# Side-chain swaps in a nanobody against a Pseudomonas cyclophilin-like domain-containing protein

Target sequence: MNITIASIVKSTNNKILVEYSTPYGKSLSVFTGPPPKANQKLDVEINIDDEFIWGENLIPSTKNAPSISFDLGFTYITGELIAIEDDGCGALRIGDAIILISIEQKKIILPIFVDIIAKEISIHPTNI

Starting nanobody, numbered sequentially rather than by an antibody scheme: EVQLVESGGGVVQPGGSLRLSCAASGFTLGDYAVYWYRQAAGIERELIASINTGGSTKYVDSVKGRFTISRDNSENTMYLQMNSLRAEDTGLYYCAASTMSRALGKVLQYWGQGTLVTVSS

All structures and binding outcomes here are computed predictions, not assay measurements.

## Design 1: R102V/Q109L

Swapping in R102V/Q109L in CDR3 brings a large predicted loss. In the parent sequence, Arg102 forms a salt bridge with target Asp71 and rests against target Tyr76, while Gln109 only grazes target Gly55. The variant has no reliable pose, so its contacts cannot be read.

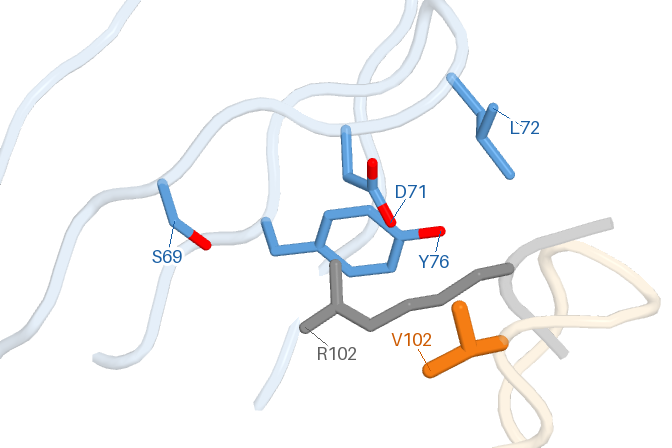
R102V, with the old side chain gray, the new one orange, and target Ser69, Asp71 and Tyr76 blue. Only one of the repeated predictions is pictured each time, with dashes for its possible hydrogen bonds; only those that persist from model to model count as bonds in the text.

## Design 2: G105Y/K106S

With G105Y/K106S, computed binding goes down sharply. Both CDR3 residues start at the margin, Gly105 near target Phe74, Tyr76 and Ile117, and Lys106 near target Glu56 and Ile117. No convincing complex emerges, perhaps because the loop needs glycine's small size or flexibility.

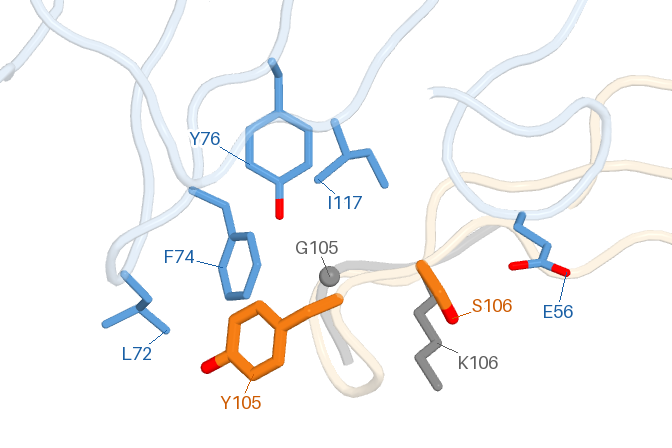
G105Y/K106S beside target Glu56, Phe74, Tyr76 and Ile117.

## Design 3: S101D/V107P

Predicted affinity is far lower for S101D/V107P, and its placement is uncertain. Binder Ser101 merely brushes target Tyr76, but Val107 lies against target Gly55, Glu56, Asn57 and Ile59, with a main-chain hydrogen bond to Glu56. Proline lacks an amide hydrogen and restricts the backbone, which could disrupt that pairing.

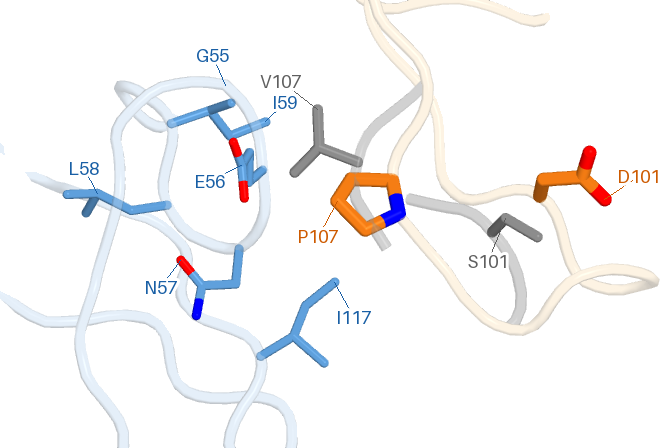
S101D/V107P laid onto the earlier pose, with target Gly55 through Ile59.

## Design 4: M100I/R102Y

M100I/R102Y leaves computed binding about the same, and the parent sequence stays. Binder Met100 touches target Tyr76, Asp115, Ile116 and Ile117; isoleucine keeps Tyr76 and Ile117. Binder Tyr102 retains the Tyr76 contact but gives up the salt bridge. Either that bridge is dispensable or the swaps offset each other.

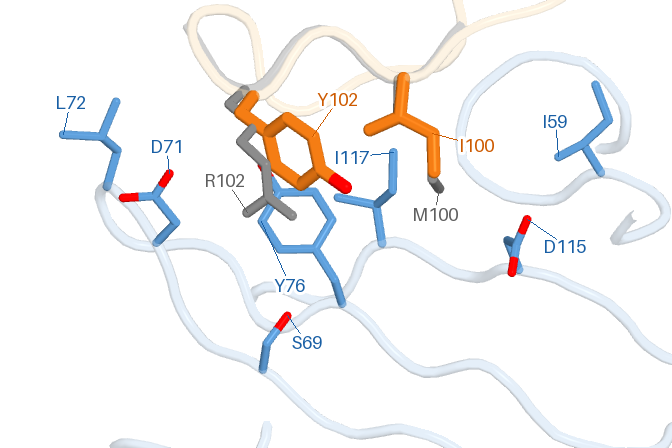
M100I/R102Y among target Asp71, Tyr76, Asp115 and Ile117.

## Design 5: I51T/Q109F

A large predicted loss follows I51T/Q109F, with no dependable pose. Binder Ile51 and Gln109 scarcely reach target Thr62 and Gly55, respectively, so the contacts do not explain it.

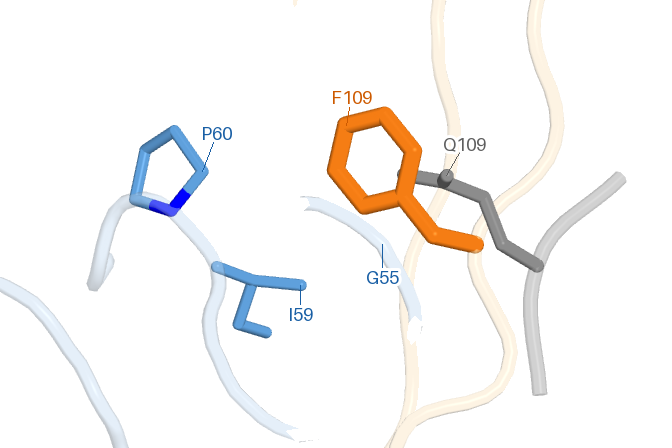
Q109F near target Gly55, Ile59 and Pro60.

## Design 6: K58S/V107A

K58S/V107A sends computed binding steeply down. In CDR2 of the parent sequence, Lys58 hydrogen-bonds to target Asn64 and the backbone of Ser61 and Lys63, and leans on Thr62. Serine is probably too short for those bonds, and alanine offers less packing surface than Val107. The variant cannot be placed reliably, and either swap could be responsible.

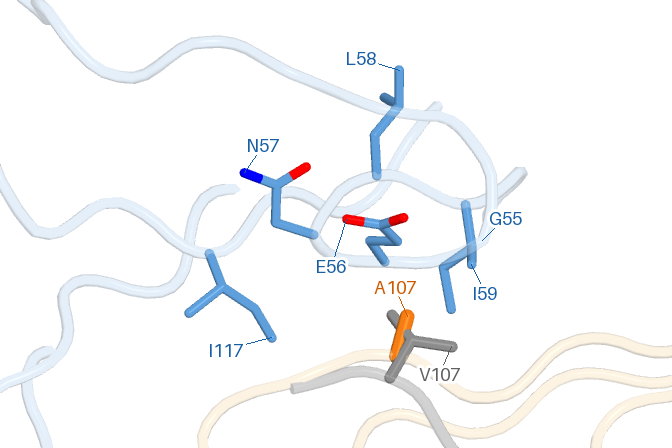
V107A beside target Gly55, Glu56, Asn57 and Ile59.

## Design 7: N52Q/K58Y

For N52Q/K58Y, predicted affinity is much lower. Binder Asn52 and Lys58 both start against target Thr62. Bulkier replacements may crowd this target loop or lose lysine's hydrogen bonds, though there is no trustworthy pose to check.

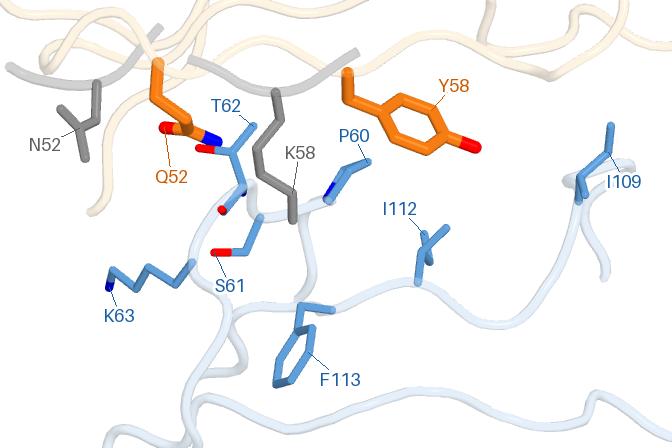
N52Q/K58Y with target Pro60, Ser61, Thr62 and Lys63.

## Design 8: G105H/V107P

G105H/V107P gives a large predicted loss and no settled binding mode. Proline again threatens the backbone bond to target Glu56, while histidine adds a ring near target Phe74 and Tyr76. Either might distort CDR3.

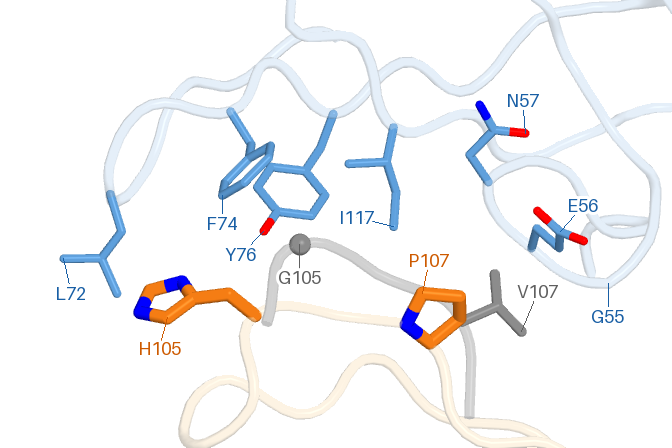
G105H/V107P laid onto the earlier pose, with target Glu56, Phe74 and Tyr76.

## Design 9: I51L/G105S

Computed binding falls a long way with I51L/G105S, leaving the complex ill defined. Both original residues make only glancing contact with the target, so I suspect an effect on the nanobody's own loop shapes.

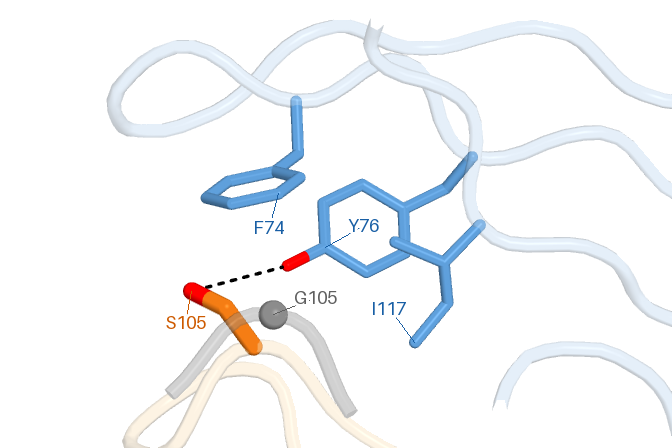
G105S near target Phe74, Tyr76 and Ile117.

## Design 10: G54E/M100I

G54E/M100I yields a predicted gain and becomes the parent sequence. Position 54 in CDR2 has no persistent target contact before or after. Binder Ile100 sits against target Tyr76, Asp115 and Ile117, losing Ile116, while Arg102 gains hydrogen bonds to target Ser69 and, through a backbone contact, Tyr76. The stiffer, branched isoleucine may steady CDR3, but Glu54 could also contribute indirectly.

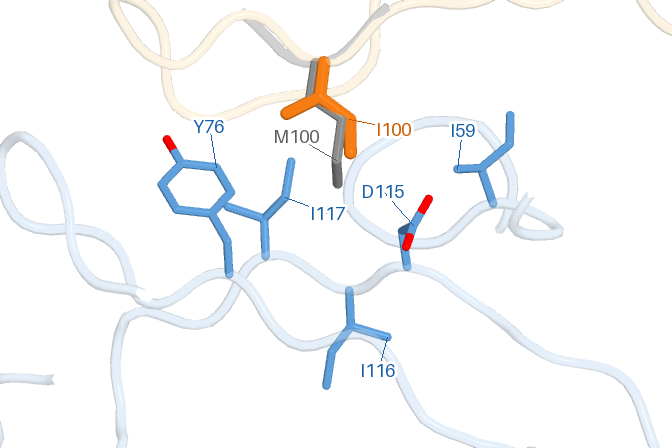
M100I among target Tyr76, Asp115, Ile116 and Ile117.

## Design 11: G105S/Q109L

Against the new parent sequence, G105S/Q109L has far lower predicted affinity. Binder Ser105 now presses on target Phe74 and Ala33 meets target Thr62, while Leu109 stays peripheral. However, binder Glu44 and Lys58 lose hydrogen bonds to the target backbone at Lys107 and Ser61, and Leu47 leaves target Pro60. The added CDR3 contact may come at the cost of fit elsewhere.

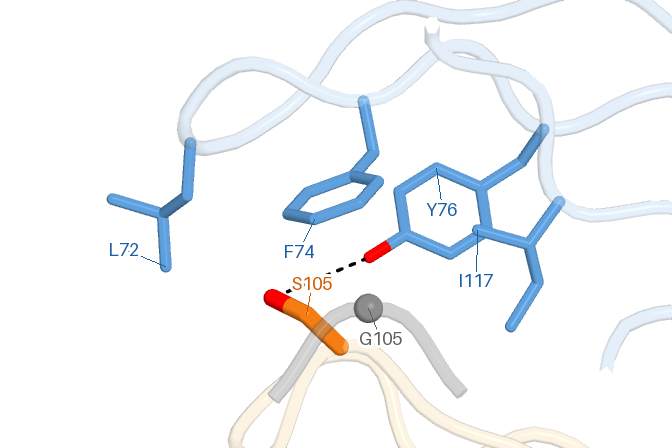
G105S beside target Leu72, Phe74, Tyr76 and Ile117.

## Design 12: N52L/V107Y

Computed binding goes down with N52L/V107Y. Binder Tyr107 keeps the backbone bond to target Glu56 and extends to Leu58, Asp115 and Ile117, but Leu52 lets go of target Thr62. Despite new framework contacts, binder Tyr35 loses its hydrogen bond and packing with target Pro60, and Glu44 its bond to target Lys107. The large ring may push the nanobody out of register.

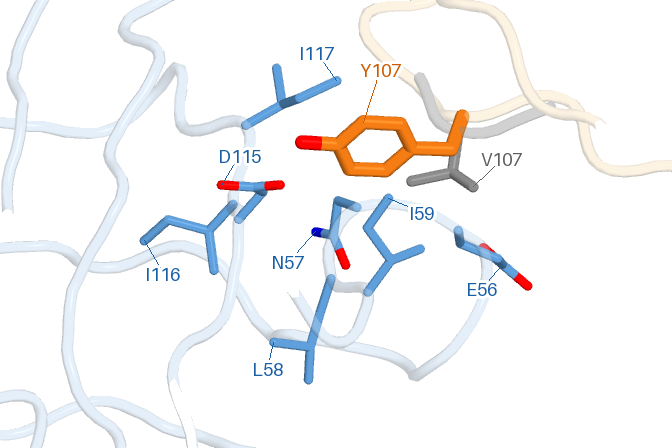
V107Y among target Glu56, Leu58, Asp115 and Ile117.

## Design 13: K58Q/V107I

K58Q/V107I is a predicted loss. Binder Gln58 makes none of lysine's hydrogen bonds. Ile107 contacts target Asn57, Leu58 and Ile59 but loses the backbone bond to Glu56, and binder Glu44 and Ile100 lose their links to target Lys107 and Ile117. The missing hydrogen bonds plausibly account for the decline.

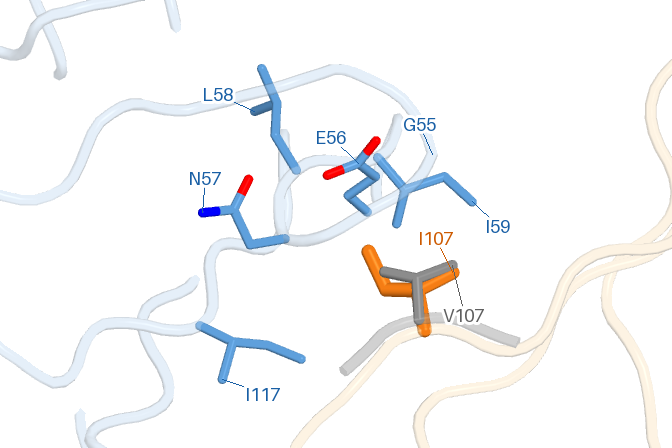
V107I beside target Glu56, Asn57, Leu58 and Ile59.

## Design 14: I100M/Q109E

Predicted affinity is lower after I100M/Q109E. Binder Met100 reaches target Ile59 and Ile116 but leaves Tyr76, while Glu109 remains as marginal as glutamine. This fits a preference for isoleucine at 100, although the added charge could also be at fault.

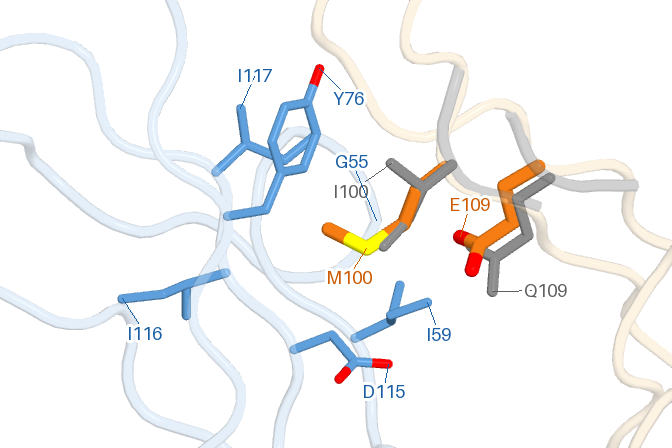
I100M/Q109E with target Gly55, Ile59, Tyr76 and Ile116.

## Design 15: S50V/S98G

With S50V/S98G, computed binding goes up, and both swaps are kept. In CDR2, position 50 trades a faint contact with target Thr62 for one with Ile112; in CDR3, Gly98 only skims target Ile59, where serine sits snugly. The nanobody shifts: Ala33 settles on target Thr62 and framework Glu46 forms a salt bridge with target Lys107, while Lys58 releases target Ser61, Thr62 and Lys63. The benefit probably comes from this reseating, and neither swap can be credited alone.

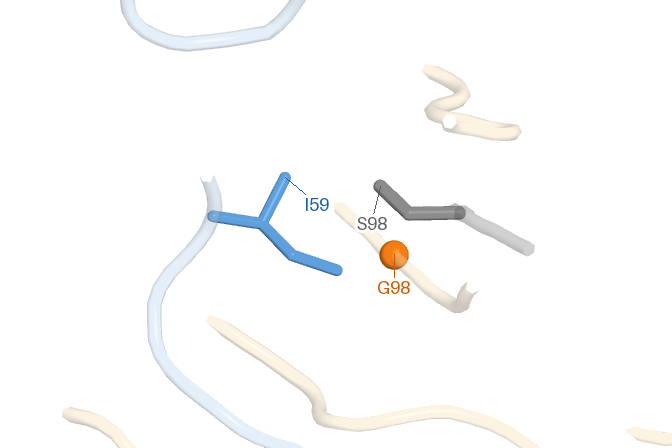
S98G next to target Ile59.

## The resulting nanobody

Design 15, carrying S50V/G54E/S98G/M100I, is the best overall, with a confidently modelled interface and far higher predicted affinity than the start.

Final sequence: EVQLVESGGGVVQPGGSLRLSCAASGFTLGDYAVYWYRQAAGIERELIAVINTEGSTKYVDSVKGRFTISRDNSENTMYLQMNSLRAEDTGLYYCAAGTISRALGKVLQYWGQGTLVTVSS

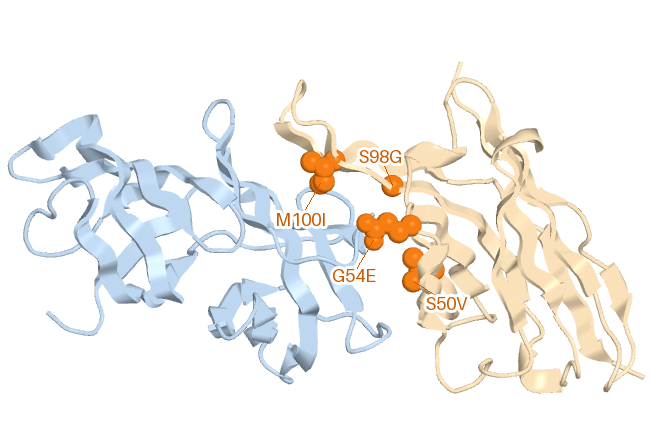
The final complex, with the target pale blue, the binder pale orange and side chains that differ from the start as orange spheres.

## What this target wants

The predictions favor hydrogen-bonding partners along target Pro60 to Asn64. Binder Tyr35 and Thr53 bond to the backbone there, Asn52 and Ser56 to Asn64, and small Ala33 fits against Thr62. Nearby, acidic binder Glu46 pairs with target Lys107, nonpolar Leu47 covers target Ile108 and Ile109, and long Lys58 reaches the backbone of target Pro111.

In CDR3, they favor branched hydrophobic side chains: Ile100 against target Ile59, Tyr76, Asp115 and Ile117, and compact Val107 against target Gly55 to Asn57 and Ile59. Binder Arg102 engages target Ser69 and Tyr76, though tyrosine appears tolerated alongside Ile100.

They disfavor replacing binder Asn52, Lys58 or Val107, and also Ile51, Gly105 or Gln109, which hardly meet the target. Every design altering one of these shows a predicted loss, but the swaps always come in pairs, so the blame on any single position remains tentative.